Researcher: My starting design is an antibody Fv against an archaeal GIY-YIG domain-containing protein.

The target sequence is: MDSNELSLLLKGISDWRPFTEYTIRRAPTRPGVYVIRMAGGRRFGRLRGESDILYIGSTEAKKGLRQRLRQYLHPGPTQWTNKRVNQLAKKYEMEVAWYPCDEAGNLEHQLLRRYLEQHDELPPLNHASRKRLKKTLVETIKVSDEGIPEGFSVNNED

The starting design is: VH: QVQLQQPGTELVNPGASLKMSCKTSGYSFLKAEIHWVKQTPGQGLEWIGAILVALEFTSYSQKFKGKATLTTDTSSSTAYMQLSSLTSEDSAVYYCARGDGSGEDYWGQGTSVTVSS VL: QIVLTQSPSSLAVSVGEKVTLSCKSSQSLDDGFDDKNYLAWYQQKSGRSPKLLLHWYNTRASGVPDRFTGSGSGTDFTLTISSVKAEDLAVYYCQQNATMRWTFGGGTKLEIK

Here is the predicted structure of the unmutated complex.
């Protein structure tokens, strides 16, 4: 599943916009799912096939998508996953799109399941294994660009 | 041309369940987002819920959680809504609608449900 | 959840008159990027299903006459019919679609004197 297929599956998904303070200040204050991709049509290898999708997430909090996405730009001291997304955003051009909905965790789960069925692994920033995720993403980016910073966590990230 | 076909009338007993259909034609059902809407005289249009067919994802209005269940049959390009434990308050017209974000929508003609013994 | 309040609840006018229908949202429907708001207007004639008139508050659906125009932003929206025709007899609903959950206003019934 790449960003083009995702847009066909979720026809009401927002336009893809730069992953920046400007964009996130204008994100909805509603629950929903969000997807982060590499910009510029850049794709990377998966165990099976290719994709441009880096991360699929959700929030069901009252302050919604805006607050959740802002945490990636302003990670707290102990929010290791948010720090890794932030570091990647400083090194590569990334884009975000969102789909406001209730029960966003369920939709996130279905999107991740479909991604896993097509690629035999989760998106690089969604963890199935810290070691495997880091290796796969770094190898792909080294072929086309510089590698991803270390430190993606598995099973216990905040 | 996209069309949504619904049965015109359903007569049901109180306490029964009713599974009504919304058969689509004219393009890919797997890409469909199907919404269900209730209309009673004097209460206007009420959103019941929606299903994203390819993702098998459903979302419901709080009022209709436990009352309505949305499913699909992709082999027949048909969406279904089941209403449980019917009462006279469930007597209404029920529409299925397809929203695709392109500024065009398609509505079925509605199913008139009457709950009486 | 988003609540839409329509006014007036009913209105009777003569053919050729200009009418203005109001829809107010409890939350902003602005998309934040373009001059777009997640509001639609529907026309429903007796015994028929709703028909889309406008989407993104001011964009006419295919085949909708120029006399139907939309305006407003954020929380306040207006449907204007510049010169009412007899065929415009209907109930008009506003609808928000800022999320997958749809919300409808209570409707405005337009009648011809």
């Amino acid at each position: 599943m790449d960003s083009n297929e995702l847009s066909l599956l979720l026809k009401g998904i927002s336009d893809w916009r730069p992953f920046t303070e400007y964009t996130i200040r204008r994100a909805p204050t509603r629950p929903g799912v969000y997807v982060i991709r590499m910009a510029g049509g850049r794709r990377f290898g998966r165990l099976r096939g290719e994709s441009d999708i880096l991360y699929i997430g959700s929030t069901e909090a009252k302050k919604g998508l805006r607050q959740r996405l802002r945490q990636y730009l302003h990670p707290g001291p102990t929010q290791w996953t948010n720090k890794r997304v932030n570091q990647l955003a400083k090194k590569y051009e990334m884009e975000v799109a969102w789909y406001p909905c209730d029960e966003a965790g369920n939709l996130e789960h279905q999107l991740l399941r479909r991604y896993l069925e097509q690629h035999d692994e989760l998106p690089p920033l969604n963890h199935a294994s810290r070691k495997r995720l880091k290796k796969t993403l770094v190898e792909t980016i080294k072929v086309s660009d510089e590698g991803i910073p270390e430190g993606f966590s598995v099973n216990n990230e905040d | 041309q996209v069309q949504l076909q619904q049965p015109g009338t359903e007569l049901v007993n109180p306490g029964a369940s009713l599974k009504m259909s919304c058969k689509t034609s004219g393009y890919s059902f797997l890409k469909a987002e199907i919404h269900w809407v209730k209309q009673t005289p004097g209460q206007g249009l009420e959103w019941i819920g929606a299903i994203l067919v390819a993702l098998e994802f459903t979302s419901y209005s709080q009022k209709f959680k436990g009352k309505a269940t949305l499913t699909t049959d992709t082999s027949s390009s048909t969406a279904y809504m089941q209403l449980s434990s019917l009462t006279s308050e469930d007597s209404a017209v029920y529409y299925c609608a397809r929203g695709d974000g392109s500024g065009e929508d398609y509505w079925g003609q509605g199913t008139s449900v009457t709950v009486s013994s | 959840q988003i609540v839409l309040t329509q006014s007036p609840s009913s209105l009777a006018v003569s053919v050729g008159e200009k009418v203005t229908l109001s829809c107010k949202s409890s939350q902003s429907l602005d998309d934040g990027f373009d001059d777009k708001n997640y509001l639609a207007w529907y026309q429903q004639k007796s015994g028929r299903s709703p028909k889309l008139l406008l989407h993104w508050y001011n964009t006419r659906a295919s085949g909708v006459p120029d006399r139907f125009t939309g305006s407003g932003s954020g929380t306040d929206f207006t449907l204007t019919i510049s010169s009412v025709k007899a065929e415009d007899l209907a109930v008009y609903y506003c609808q928000q679609n800022a999320t997958m959950r749809w919300t409808f206003g209570g409707g405005t019934k337009l009648e011809i004197k």

How does it sit?

Modeller: All structures and outcomes here are computed, not measured. HC and LC mark the binder's heavy and light chains, each numbered sequentially rather than by an antibody scheme.

In CDR-H2, HC Leu55 rests against target Leu9, Leu10, Leu111 and Arg114, while HC Phe57 lies on target Glu103, Asn106 and Leu107. In CDR-L1, LC Phe33 nestles among target Arg17, Tyr22, Thr23, Arg26 and Trp98, and LC Asp34 forms a salt bridge with target Arg17. In CDR-L3, LC Thr99 meets target Pro100, and LC Arg101 pairs with target Asp102.

Researcher: The first step is LC Phe33 to Gln with LC Met100 to Ala. Is predicted binding better or worse than at the start?

Modeller: Far worse; predicted binding drops sharply. The variant has no reliable pose, so its contacts are unknown. Glutamine replaces a well-surrounded ring with a polar amide, whereas LC Met100, in CDR-L3, only grazes target Tyr99 and Pro100. I suspect the ring is the greater loss, though this step cannot separate them.

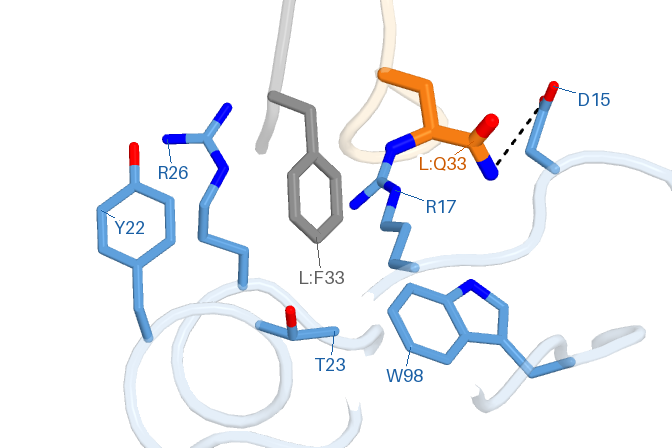
LC Phe33 to Gln, with the old side chain gray, the new one orange, and target residues including Arg17, Arg26 and Trp98 blue. Only one of the repeated predictions is pictured each time, with dashes for its possible hydrogen bonds; some don't hold up in repeat predictions, and the text doesn't count them.

Researcher: Does HC Asp100 to Glu with LC Asp35 to Asn tend to improve or spoil modelled binding?

Modeller: It improves modelled binding, and both edits enter the running best. In CDR-H3, HC Asp100 hardly reaches target Lys11, while glutamate lies against it, plausibly because the extra methylene brings the acid toward the positive lysine. LC position 35, in CDR-L1, has no consistent target contact either way, but removing its charge may also contribute.

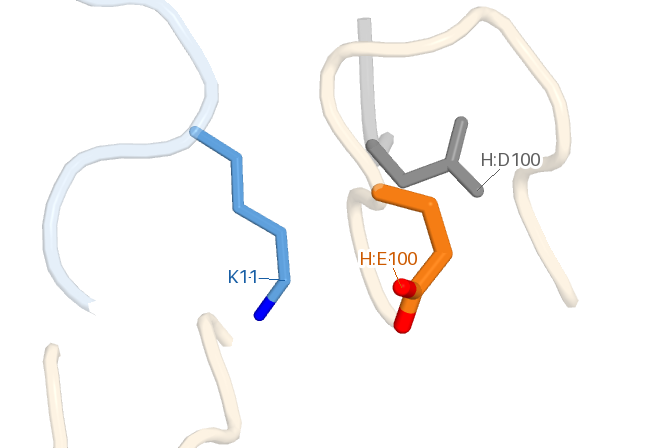
HC Asp100 to Glu beside target Lys11.

Researcher: Does LC Phe33 to Asn alone make a better predicted binder?

Modeller: No, a far worse one in the prediction. The ring's contacts shrink to a light touch on target Arg17, and a backbone hydrogen bond between LC Met100 and target Pro100 disappears. A small amide probably cannot replace the broad face that phenylalanine offers to tryptophan and arginine side chains.

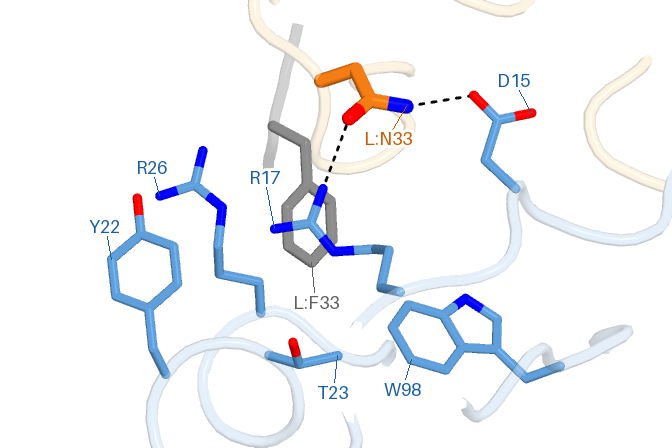
LC Phe33 to Asn among target Arg17, Tyr22, Thr23, Arg26 and Trp98.

Researcher: Does HC Leu55 to Trp improve the expected affinity?

Modeller: No, expected affinity drops steeply. In the running best, this leucine fits against target Leu9, Leu10, Gln110 and Leu111; with tryptophan, the binder cannot be placed with confidence. The indole is hydrophobic too, but probably too bulky for this spot.

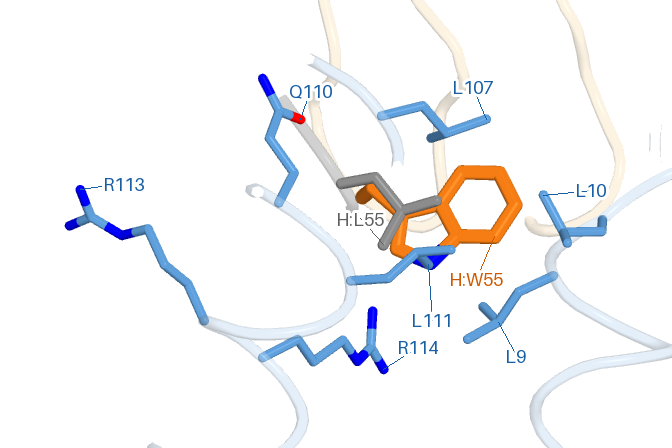
HC Leu55 to Trp with target Leu9, Leu10, Gln110 and Leu111.

Researcher: I'm deciding whether to order HC Leu55 to Val. Is it predicted to bind better or worse than the running best?

Modeller: Worse; predicted binding drops, so leucine stays. Valine only skims target Leu9, Leu107, Gln110, Leu111 and Arg114. It is shorter and branches nearer the backbone, so it seems to lack the reach for close packing.

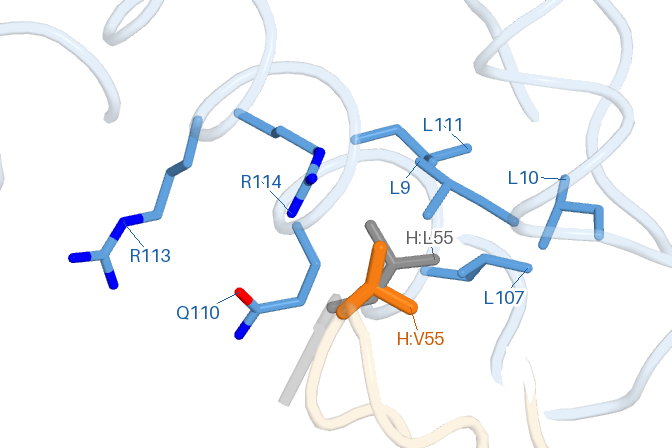
HC Leu55 to Val with target Leu9, Leu107, Gln110, Leu111 and Arg114.

Researcher: Does HC Lys31 to Tyr with HC Gly101 to Pro improve or spoil computed binding?

Modeller: It improves computed binding greatly, and both edits are carried forward. In CDR-H1, HC Tyr31 keeps the lysine's backbone hydrogen bond to target Lys11, adds a hydrogen bond to target Glu5, and lies across target Glu5, Leu8 and Leu9. In CDR-H3, HC Pro101 presses on target Lys11, which glycine only brushes.

Tyrosine plausibly suits this helix by offering a ring to the leucines and a hydroxyl to the acid, while proline may stiffen its loop. Neither earns the credit alone. Elsewhere, target Glu103 switches its salt bridge from HC Lys65 to LC Arg101, and LC Met100 loses its backbone hydrogen bond to target Pro100.

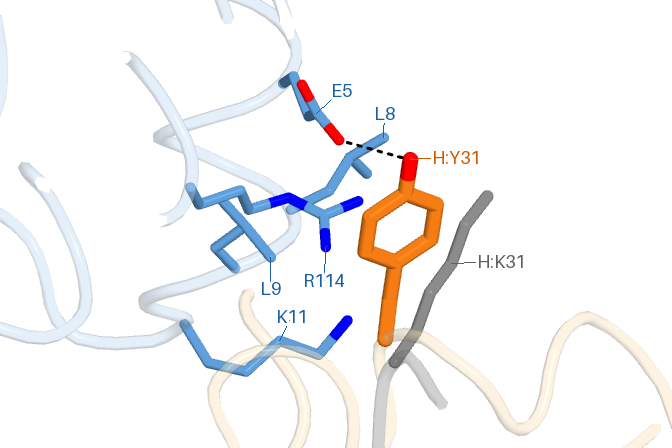
HC Lys31 to Tyr with target Glu5, Leu8, Leu9 and Lys11.

Researcher: Does LC Asp34 to Glu make this a better binder in the prediction?

Modeller: No, it is predicted to be about the same, and is not kept. The salt bridge to target Arg17 goes, while the negative charge remains near target Asp15. Perhaps that bridge is worth little with a like charge so close.

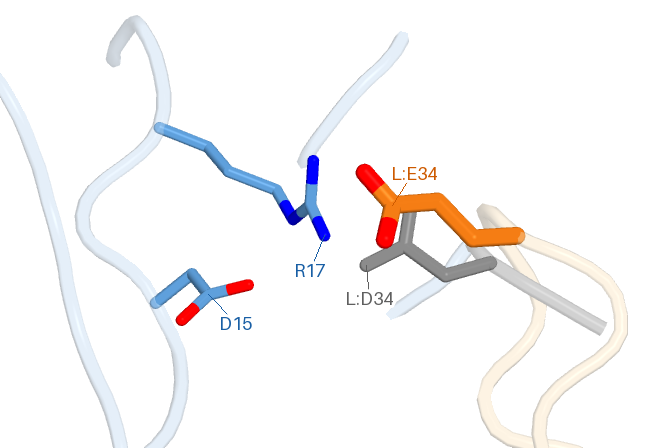
LC Asp34 to Glu near target Asp15 and Arg17.

Researcher: Does pairing LC Asp34 to Glu with HC Ser59 to Thr improve predicted affinity?

Modeller: No, predicted affinity is about steady, and the running best stands. In CDR-H2, threonine retains a hydroxyl and preserves serine's hydrogen bond to target Glu103. LC Glu34 now has no lasting target contact, again suggesting that the aspartate's salt bridge is dispensable.

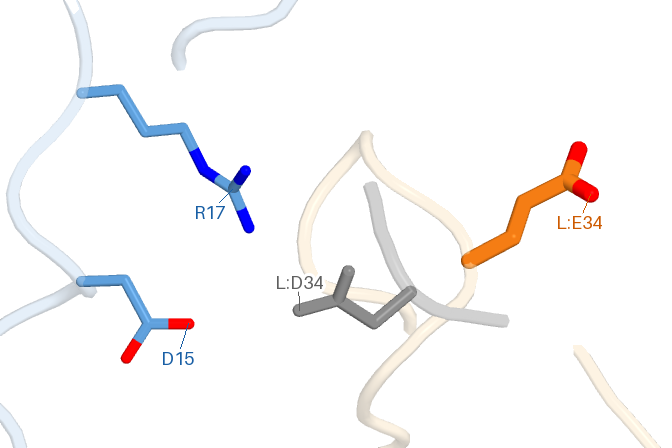
LC Asp34 to Glu, one edit of this pair, with target Asp15 and Arg17.

Researcher: With HC Leu55 to Ser and LC Asp34 to Arg, is modelled binding better or worse?

Modeller: Much worse; modelled binding falls, and no dependable pose emerges. Small, polar serine probably cannot reproduce leucine's packing against target Leu9, Gln110, Leu111 and Arg114. The new arginine could attract target Asp15 but repel target Arg17, so its share is unclear.

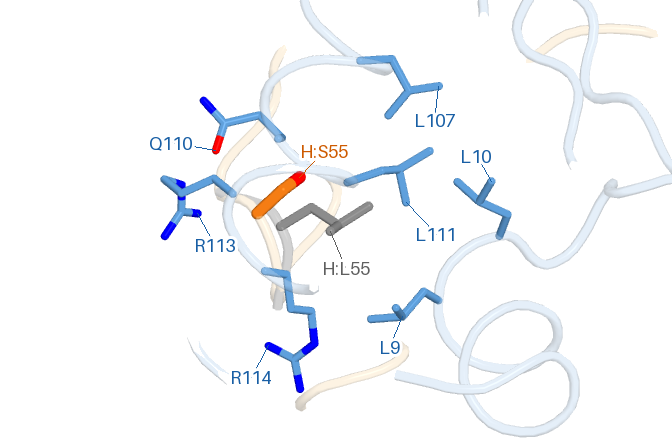
HC Leu55 to Ser, laid onto the earlier design's pose, with target Leu9, Gln110, Leu111 and Arg114.

Researcher: Is LC Asp31 to Asn with LC Gly32 to Leu expected to improve or spoil binding?

Modeller: It is expected to spoil it. Both original CDR-L1 residues lightly touch target Arg26; afterwards only the leucine does. The pose shifts, losing hydrogen bonds from HC Ser59 to target Glu103 and from LC Gln27 to target Arg30, although LC Asp34 escapes the like charge of target Asp15. Replacing flexible glycine may reshape the loop, but the lost negative charge could matter too.

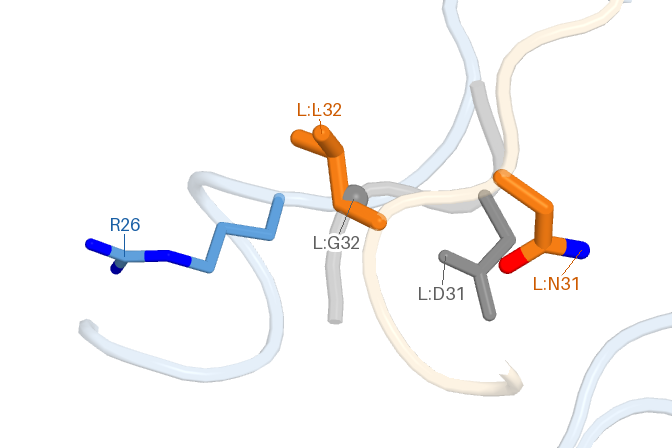
LC Asp31 to Asn and LC Gly32 to Leu beside target Arg26.

Researcher: Do HC Leu55 to Pro and HC Phe57 to Leu make a better predicted binder?

Modeller: No, a far worse one by prediction, with no trustworthy placement. In the running best, HC Phe57 covers target Cys101, Glu103, Asn106 and Leu107, next to the patch under HC Leu55. Proline may distort CDR-H2, and leucine offers less flat surface than phenylalanine. Either or both could be responsible.

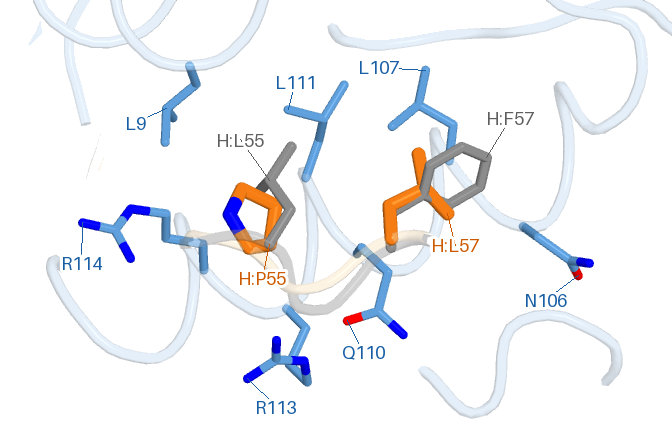
HC Leu55 to Pro and HC Phe57 to Leu, laid onto the earlier design's pose, with target Leu9, Asn106, Leu107 and Leu111.

Researcher: Does HC Tyr31 to Gly with HC Leu55 to Ile improve computed affinity?

Modeller: No, computed affinity drops a long way. Glycine loses tyrosine's hydrogen bonds and merely grazes target Leu8 and Lys11. Isoleucine keeps only target Leu9 among leucine's partners, suggesting that shape matters even at equal size.

HC Glu33 and HC Leu52 gain contacts with target Tyr99, and HC Ala54 with target Leu9, but target Glu103 loses its links to HC Ser59 and LC Arg101. Both edits may contribute to the drop.

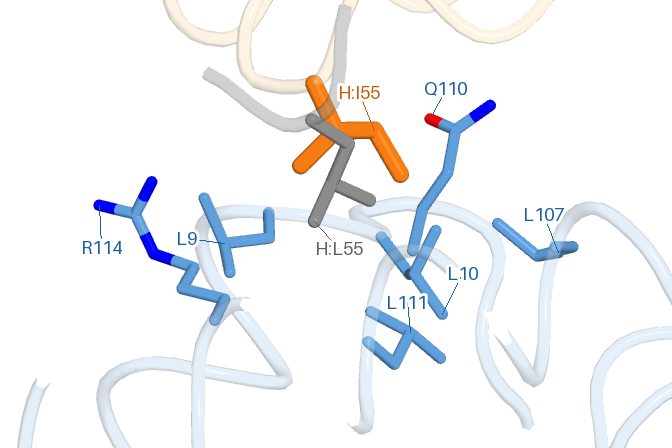
HC Leu55 to Ile with target Leu9, Gln110, Leu111 and Arg114.

Researcher: Is HC Tyr31 to Gln with LC Phe33 to Met predicted to bind better or worse than the running best?

Modeller: Far worse; predicted binding drops heavily. Glutamine keeps contact with target Leu8 and the backbone hydrogen bond to target Lys11, but gives up target Glu5 and Leu9. Methionine holds target Arg17 and Arg26 but loses Thr23 and Trp98. Flexible chains seem to cover these patches less well than rings, though the two costs cannot be separated.

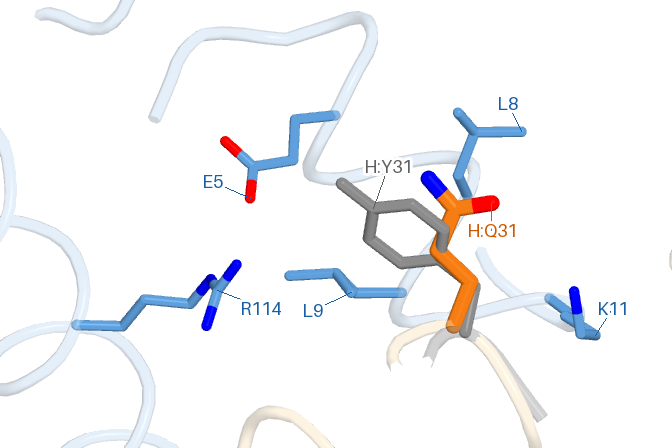
HC Tyr31 to Gln with target Glu5, Leu8, Leu9 and Lys11.

Researcher: Does HC Leu30 to Phe with HC Leu55 to Pro tend to improve or spoil modelled binding?

Modeller: It spoils modelled binding severely, leaving the pose uncertain. HC Leu30, in CDR-H1, has only glancing contact with target Arg114, whereas HC Leu55 is closely packed. The earlier steps make proline the likelier cause, without clearing phenylalanine.

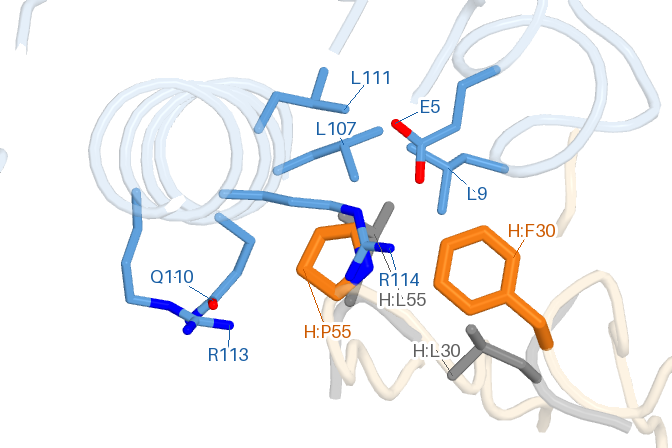
HC Leu30 to Phe and HC Leu55 to Pro, laid onto the earlier design's pose, with target Leu9, Leu111 and Arg114.

Researcher: Does HC Gly99 to Leu make this a better predicted binder?

Modeller: Yes, it is predicted to, and it becomes the running best. In CDR-H3, glycine scarcely meets target Lys11, while leucine settles against it, plausibly along the lysine's hydrocarbon stem. HC Arg98 also no longer sits close to that lysine, which may ease repulsion between their positive charges.

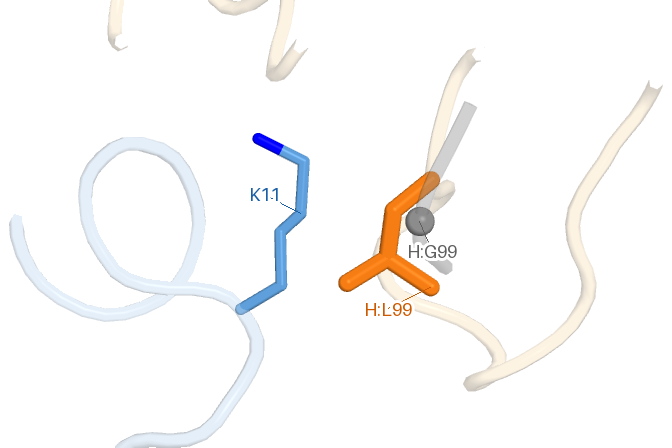
HC Gly99 to Leu beside target Lys11.

Researcher: Which design is best overall?

Modeller: The one carrying HC Lys31 to Tyr, HC Gly99 to Leu, HC Asp100 to Glu, HC Gly101 to Pro and LC Asp35 to Asn. It is predicted to bind far better than the start, with a confidently modelled interface.

Its sequence is: VH: QVQLQQPGTELVNPGASLKMSCKTSGYSFLYAEIHWVKQTPGQGLEWIGAILVALEFTSYSQKFKGKATLTTDTSSSTAYMQLSSLTSEDSAVYYCARLEPSGEDYWGQGTSVTVSS VL: QIVLTQSPSSLAVSVGEKVTLSCKSSQSLDDGFDNKNYLAWYQQKSGRSPKLLLHWYNTRASGVPDRFTGSGSGTDFTLTISSVKAEDLAVYYCQQNATMRWTFGGGTKLEIK

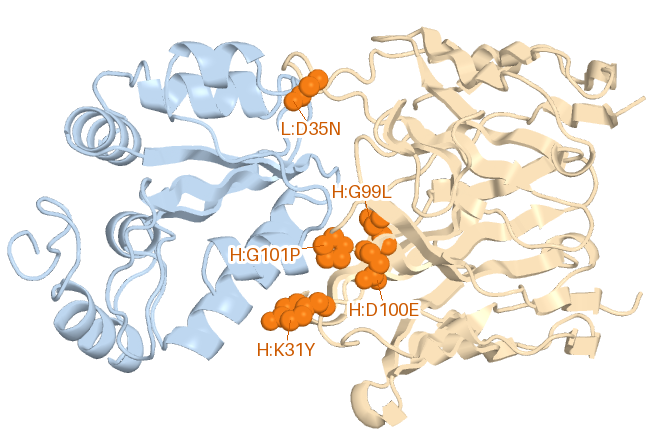
The whole final complex, with the target pale blue, the binder pale orange, and side chains that differ from the start as orange spheres.

Researcher: What does this target want from a binder?

Modeller: The predictions favor leucine at HC 55 against target Leu9 and Leu111, phenylalanine at LC 33 against target Arg17, Arg26 and Trp98, and leucine over glycine at HC 99 against target Lys11. Single edits support each choice.

On the evidence of paired edits, they also favor HC Tyr31 across target Glu5, Leu8 and Leu9, HC Glu100 and HC Pro101 near target Lys11, and HC Phe57 on target Leu107. Polar contacts complete the modelled interface: HC Glu56 with target Arg113, the hydroxyl of HC Ser59 with target Glu103, and LC Arg101 with target Asp102 and Glu103. LC 34 accepts either acid.

The predictions argue against making HC 55 bulkier or shorter and against a small amide at LC 33. Less certainly, they discourage removing the rings at HC 31 and HC 57, or changing LC Asp31 and LC Gly32 together.